# Shaping a nanobody to a CENP-V/GFA domain

The surface this nanobody covers is a patchwork of strands, loops and a short helical segment, where valines and aromatic residues lie among lysines and amide side chains. It belongs to a CENP-V/GFA domain-containing protein from Sistotremastrum. All structures and effects on binding described here come from a model, with nothing measured at the bench.

Target sequence: MSTPAAAEPASQTYKGHCHCGKFAYEFKHPSLDEYKAMTCNCSICSRKAYVHSKFLPVDDITFTSGSREELSKYIWKNGVVHHLFCPVDGCAVGAYVAPQNAMSINLNNVEDIDIAKVDKFMNNGKDS

Starting nanobody: EVQLVESGGGLVQAGGSLRLSCVASGISDSHFFMAWYRQPPGNERDWVATILFQQKFYADSVKGRFTVSRDNAKNTLYLQMNSLEPEDTATYYCWDDYDFIWGQGTLVTVSS

A model of the two together, with the target as the first chain:
């Protein structure tokens, strides 16, 4: 039996963009009213100020302005994790994980949500 | 440095079950991206399963039969293998994304 984890709550379409608007994107995600987003206290996640969505296959994220390939990237962990950001304004868009061909979206960039009300848990990545 | 030690391999008949363990040491905190790979005799390593934060991913060949899990308190990654088939015979390796560290491997042999 294969049941996708955390995919059972009703999904809706979210839109996000960097501050300057060069990059804009849409993705389906479980309702953020019911999804417990991840934060991570490791040094890079802290500096990027991520609130991570679930990791989504990259083909499930549609760019409506720009493209994933045009984002600037900081490559960490010998090429495994790419931290993607807008080259114009520095907004952290998400973290790409190469072996899974999937990425999180930084929920701070998502329109029409109150990020303070999104339930969160902290992954303890400090010292890694 | 990170060190990974796999255990739990052995000889099992087809249809049987095994539980592999991988103990991570050398880093005091969680390893958010860990995976199991396997290398069948005379072949390349193949990806089996990944745990990425709270999400789990599986190769199609093991989906529904294998379950990956992690005990953060023990820094231990597990692979529960059910309904084993002869093609599951391989040396199983634990992997951690911290420094691209591999364990020594644990051999699983599934007899028909």
């Amino acid at each position: 039996m294969s049941t996708p984890a955390a995919a059972e709550p009703a999904s809706q379409t979210y839109k996000g963009h960097c501050h300057c608007g060069k990059f804009a994107y849409e993705f389906k995600h479980p309702s953020l009213d019911e999804y417990k987003a991840m934060t991570c206290n490791c040094s890079i996640c802290s500096r990027k100020a991520y609130v991570h969505s679930k990791f989504l296959p990259v083909d499930d994220i549609t760019f409506t302005s720009g493209s994933r390939e045009e984002l600037s990237k900081y490559i960490w962990k010998n090429g495994v994790v790419h931290h993607l950001f807008c080259p114009v304004d520095g907004c952290a868009v998400g973290a790409y994980v190469a072996p899974q061909n999937a990425m999180s979206i930084n929920l701070n960039n998502v329109e029409d949500i109150d990020i303070a009300k999104v339930d969160k848990f902290m992954n303890n990545g400090k010292d890694s | 440095e990170v060190q990974l030690v796999e255990s739990g391999g052995g000889l099992v008949q087809a249809g049987g079950s095994l539980r592999l363990s991988c103990v991570a040491s050398g880093i005091s905190d969680s390893h958010f991206f860990m995976a199991w790979y396997r290398q069948p005799p005379g072949n390349e390593r193949d990806w089996v399963a990944t745990i990425l934060f709270q999400q789990k991913f599986y190769a199609d060949s093991v989906k529904g039969r294998f379950t990956v899990s992690r005990d953060n308190a023990k820094n231990t990654l597990y692979l529960q293998m059910n309904s084993l088939e002869p093609e599951d015979t391989a040396t199983y390796y634990c992997w951690d994304d911290y420094d691209f560290i591999w364990g020594q491997g644990t051999l699983v042999t599934v007899s028909s």

Residues are numbered sequentially along each chain, without an antibody numbering scheme. Edits always refer to the binder, and each mutant is built on and compared with the running best, initially the starting design.

At the outset, the binder's CDR1 places F33 against target V80, V97 and P99. CDR2 covers target M38, F55 and Q100, while CDR3 reaches target N78 and V80.

## CDR3 and the flanks of the site

D97Y is predicted to bind more tightly and becomes the running best. The CDR3 aspartate only grazes target V80 and V81, whereas the tyrosine rests on target P99. Binder F32 also gains contact with target N123 and N124, and binder Y98 with target K77. An aromatic ring probably suits this largely nonpolar patch better than a carboxylate, which is costly to strip of water.

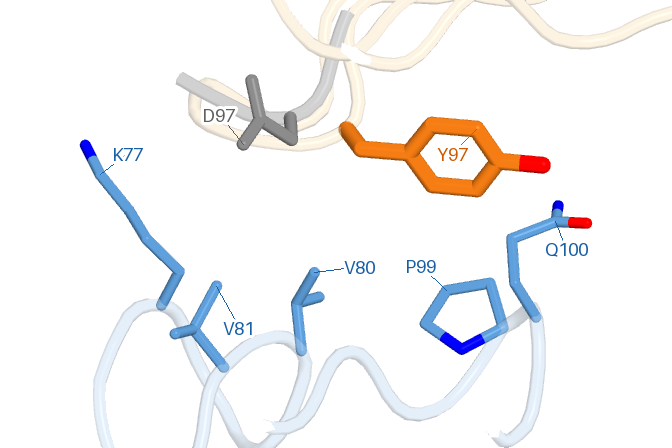
D97Y near target K77, V80, V81 and P99, with the old side chain gray, the new one orange and target residues blue. Each close-up shows one of several predicted models, with close polar atoms joined by dashes; some don't hold up in repeat predictions, and the text doesn't count them.

S28G+F57L is predicted to be harmless but brings no gain, so it is set aside. Binder S28 in CDR1 has only a glancing contact with target K126 and D127 to lose. In CDR2, leucine lies against target Q100 as phenylalanine does, which may explain the tolerance.

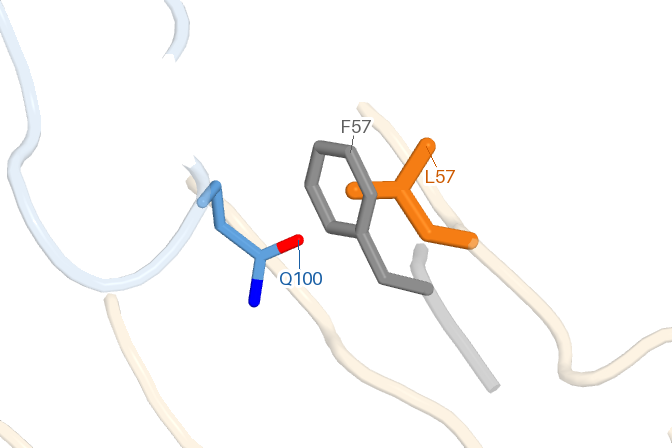
F57L beside target Q100.

Y98Q+D99Y leaves predicted binding about the same and is not kept. Glutamine loosens the tyrosine's contact with target K77, and binder position 99 finds no lasting partner with either side chain. Binder F32 also leaves target N123 and N124, so these contacts seem dispensable here.

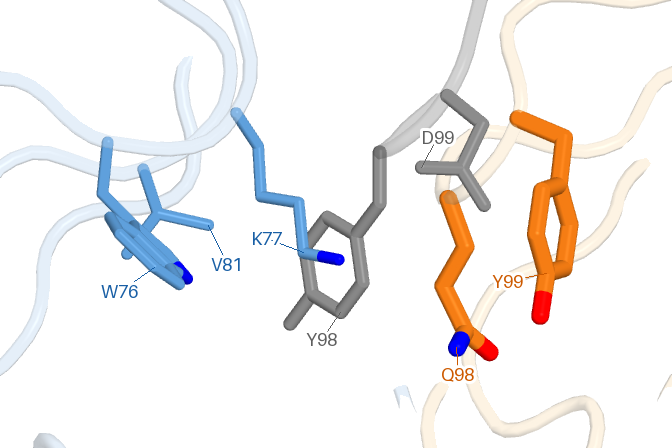
Y98Q+D99Y near target W76, K77 and V81.

## The CDR1 and CDR2 face

F53M+F57N+Y97A is predicted to be severely damaging and is discarded. It removes the binder rings that meet target M38, F55 and N123 (F53), Q100 (F57) and P99 (Y97). The model cannot place the mutant reliably. Losing so much aromatic surface is a plausible cause, though no single edit can be blamed.

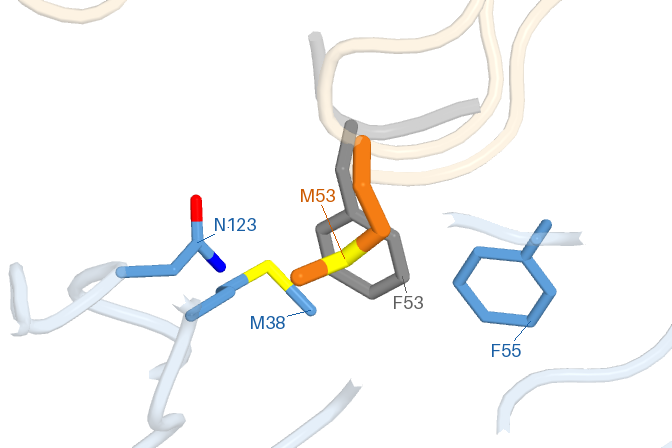
F53M near target M38, F55 and N123, with the mutant laid onto the earlier design's pose.

F33I is predicted to be tolerated, without displacing the running best. The phenylalanine lies across target V80, V97, P99 and Q100, while isoleucine merely brushes target V80, V81 and V97. The contacts do not explain why this loss costs so little.

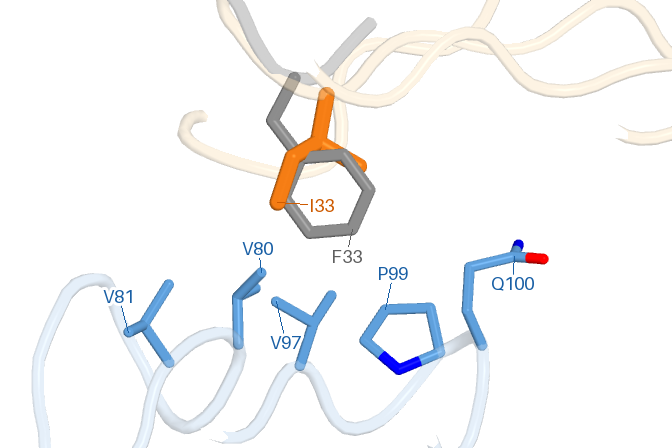
F33I among target V80, V81, V97, P99 and Q100.

F53I+Q55Y is predicted to bind far more weakly and is dropped. It replaces both the CDR2 ring beside target M38 and a glutamine that lies against target K54 and F55, hydrogen bonding to the latter's backbone. No dependable binding mode emerges. This mutant again lacks an aromatic residue at binder position 53, but the loss of the glutamine could matter as much.

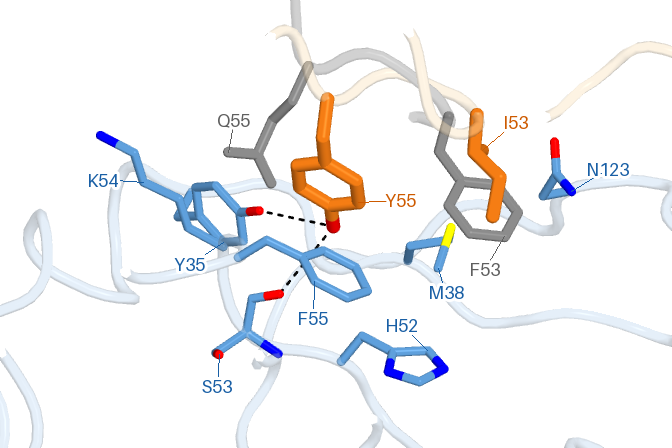
F53I+Q55Y near target M38, K54, F55 and N123.

F33Y+F53W+D99Y is predicted to be advantageous, and all its edits pass into the running best. Binder Y33 stays on target V80 and V97 and adds a hydrogen bond to target Q100. Binder W53 keeps target M38, exchanges target F55 and N123 for F121, and bonds to the backbone of target K36. Binder Y99 has no stable contact. The nanobody also shifts, moving its Y97 from target P99 to K77 and V80. Rings that both cover nonpolar surface and donate a hydrogen bond may account for the gain, although neither is tested alone.

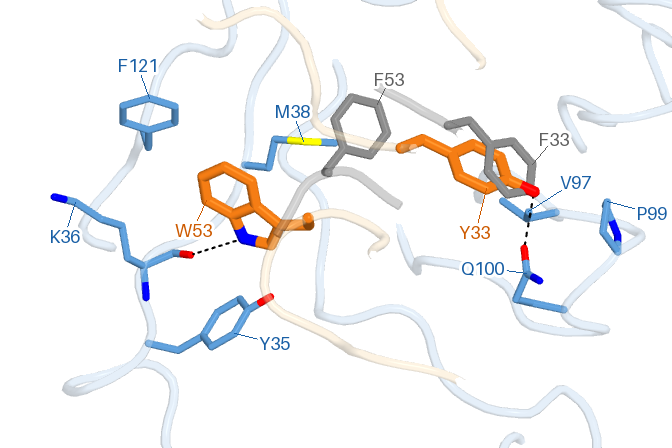
F33Y+F53W with target K36, M38, V97, Q100 and F121.

Y33F+T50V is predicted to be harmful and is not retained. Both edits remove a hydroxyl and its hydrogen bond to target Q100. The CDR2 valine still touches that glutamine, but the ring at binder position 33 moves from target V80 and V97 to M38 and F55. Binder Y97 picks up a bond to target Q100 while losing target K77 and V81. The hydroxyls may help, separately or together, to hold the rings in register.

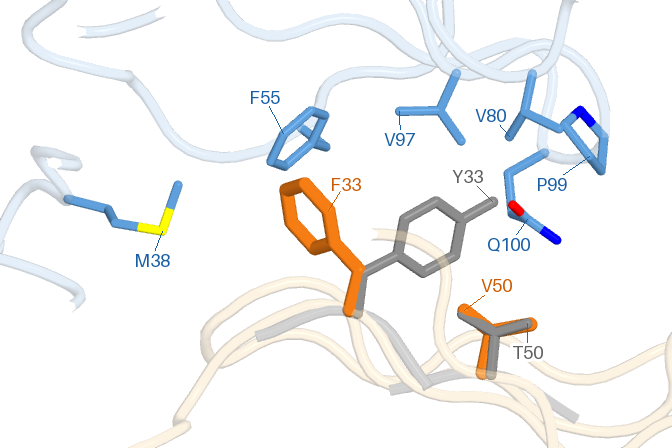
Y33F+T50V among target M38, F55, V80, V97 and Q100.

## Across the three binding loops

Y97S+Y98W is predicted to bind more weakly, leaving the running best unchanged. Serine scarcely reaches target V80, where tyrosine covers target K77, V80 and V81. Tryptophan settles against target W76, K77 and V81, giving up the hydrogen bonds of binder Y98 to target K77 and G125. The nanobody shifts, and its W53 loses target K36 and F121. A large ring next door apparently does not make up for the one removed.

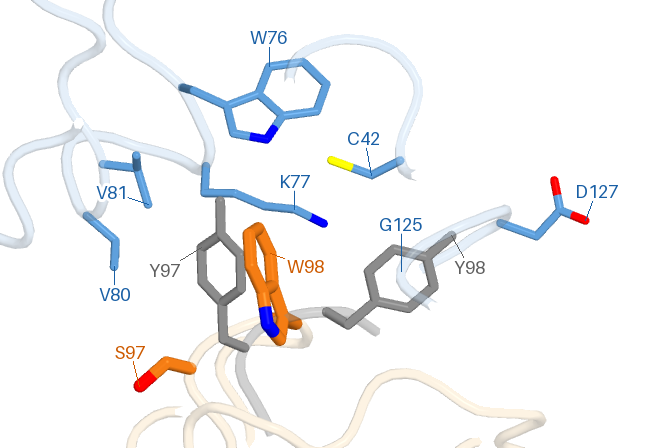
Y97S+Y98W near target W76, K77, V80, V81 and G125.

F32L+T50V is predicted to be helpful and is carried forward. The CDR1 leucine keeps contact with target N123, and valine again touches target Q100 without a hydrogen bond. Binder W47, in the framework, now bonds to the backbone of target P99, and binder F57 reaches target A102, although binder W53 loses its bond to target K36. Since T50V appears here too, the earlier setback from Y33F+T50V more likely reflects the loss of tyrosine.

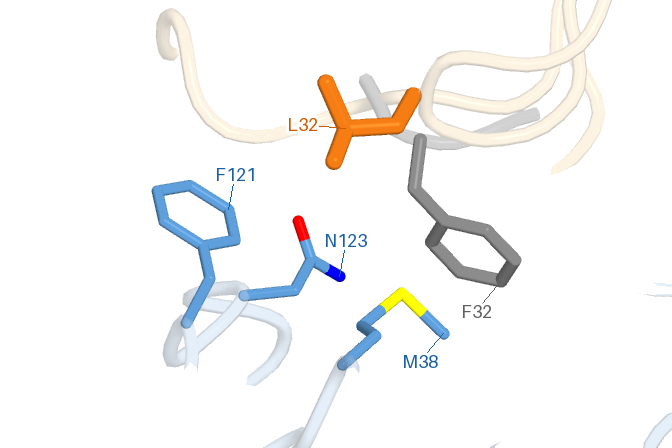
F32L near target M38, F121 and N123.

Y33K+L52I is predicted to be highly damaging and is rejected. In the running best, binder Y33 covers target V80 and V97 and bonds to target Q100, while binder L52 meets target F55 and V97. The mutant has no trustworthy modelled placement. A positive charge probably suits these valines poorly, though the altered branching of isoleucine could also disturb the fit.

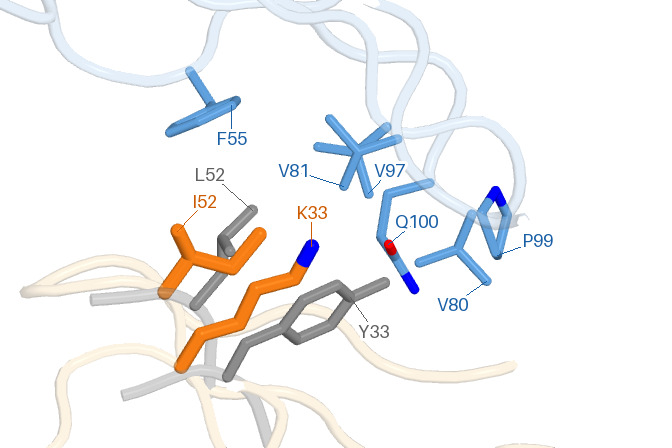
Y33K+L52I among target F55, V80, V97 and Q100.

## CDR3 and the polar rim

Y98D+F100D is predicted to bind more tightly and takes over as the running best. Binder position 98 gives up target N123 and S128 and bonds through its backbone to target K77. Binder D100 stays against target N78 and adds a hydrogen bond that the phenylalanine lacks, while binder W53 regains its bond to target K36. Small acidic residues may suit this polar loop, although no salt bridge to the lysine appears.

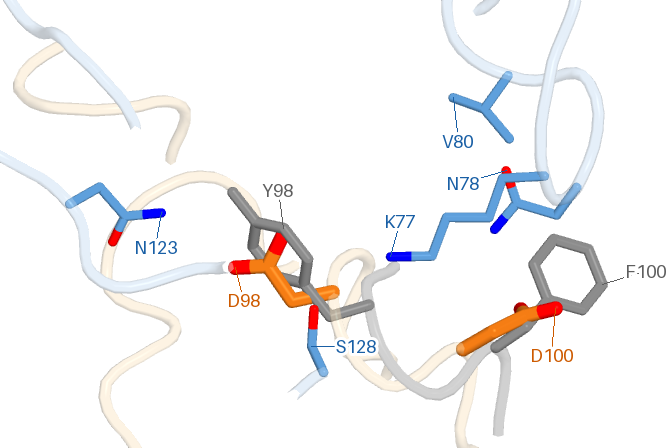
Y98D+F100D near target K77, N78, N123 and S128.

Y97I is predicted to be harmful, so the tyrosine stays. Its ring spans target N78, V80 and V81, whereas isoleucine touches target K77 and bonds to it through the binder backbone. Binder D100 loses target N78, and binder Y99 loses target S128. Hydrophobicity alone thus seems insufficient, and the tyrosine's breadth may also position its neighbors.

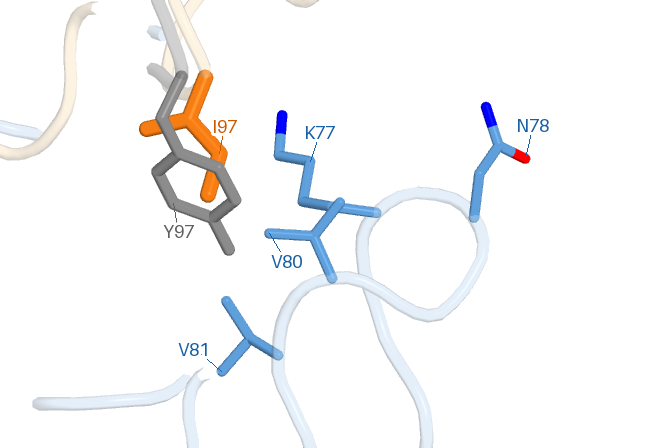
Y97I near target K77, N78, V80 and V81.

D29E makes no appreciable difference to predicted binding and is left behind. The CDR1 aspartate touches and hydrogen bonds to target N124, while the longer glutamate finds no regular partner. That peripheral bond probably contributes little.

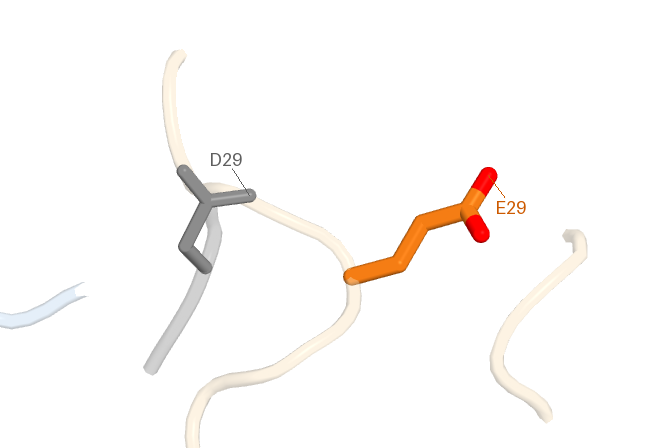
D29E, with the old binder laid onto the new pose and no target residue close enough to be drawn.

F57L+D98Y is predicted to bind more weakly and is not adopted. Leucine keeps target Q100 but loses A102. Tyrosine retains the backbone bond to target K77 and adds contacts with target D127 and S128, yet binder W53 leaves target K36 and F121 for H52 and F55. The earlier tolerance of F57L casts suspicion on D98Y, although the leucine may cost more in this setting.

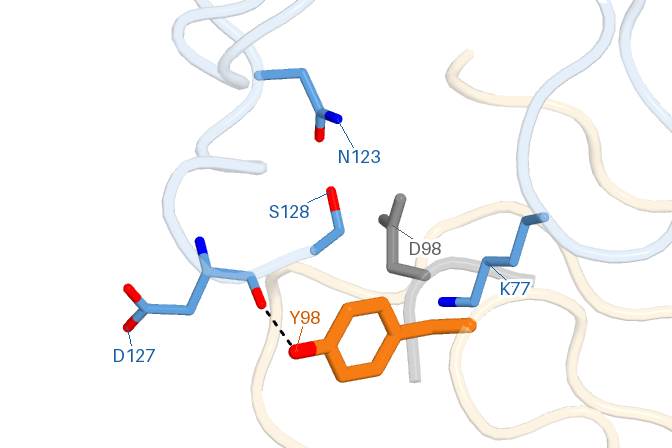
D98Y near target K77, N123, D127 and S128.

L32F+Y99H is predicted to be neutral, and the running best stands. Like leucine, phenylalanine meets target M38 and N123, here through a backbone bond to the latter, and it also reaches target F55. Histidine only skims target K77, D127 and S128, where tyrosine rests on S128. Binder W47 loses its bond to target P99. Both edited positions appear permissive, unless their effects cancel.

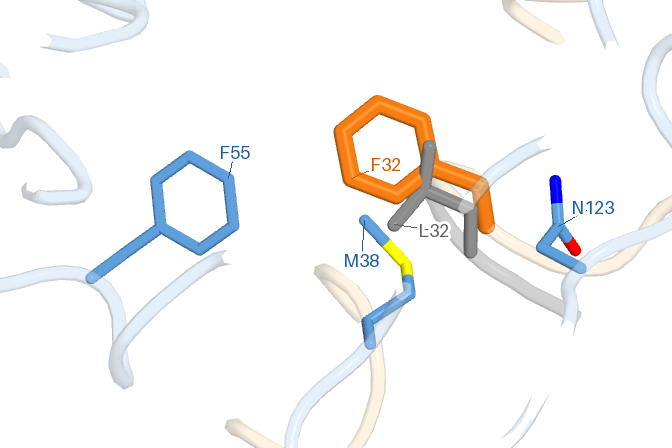
L32F near target M38, F55 and N123.

## The interface as a whole

The best design overall carries F32L+F33Y+T50V+F53W+D97Y+Y98D+D99Y+F100D. It is predicted to bind far more tightly than the starting nanobody, with a confidently modelled interface.

Its sequence: EVQLVESGGGLVQAGGSLRLSCVASGISDSHLYMAWYRQPPGNERDWVAVILWQQKFYADSVKGRFTVSRDNAKNTLYLQMNSLEPEDTATYYCWDYDYDIWGQGTLVTVSS

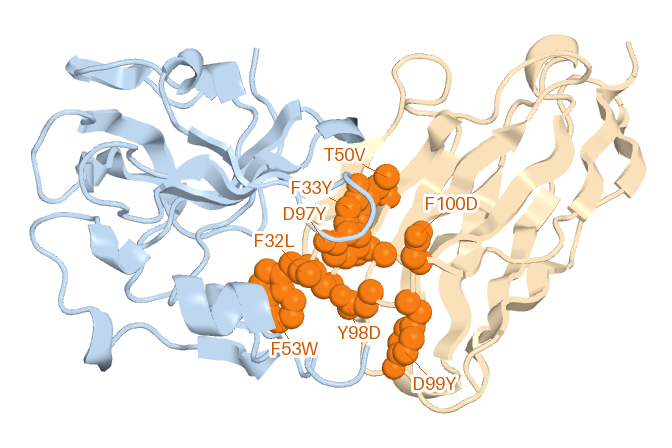
The final complex, with the target pale blue, the binder pale orange and the side chains that differ from the start as orange spheres.

The predictions favor broad aromatic side chains over the target's nonpolar patches. The clearest case is tyrosine at binder position 97, over target V80 and V81, which outperforms both aspartate and isoleucine in single edits. Evidence from combined edits supports tyrosine at binder position 33, bridging the target's valines and Q100, and tryptophan at 53, reaching target M38, F121 and the K36 backbone.

Around these rings, the favored binder keeps L52 and Q55 against target F55, and V50 and F57 against target Q100. Aspartates at binder positions 98 and 100 are favored as a pair beside target K77 and N78. Binder positions 28, 29, 32 and 99 appear to allow some latitude.

The predictions argue against small or aliphatic residues at binder position 97. They also warn against a non-aromatic residue at 53 or a lysine at 33, although those largest losses all involve accompanying edits.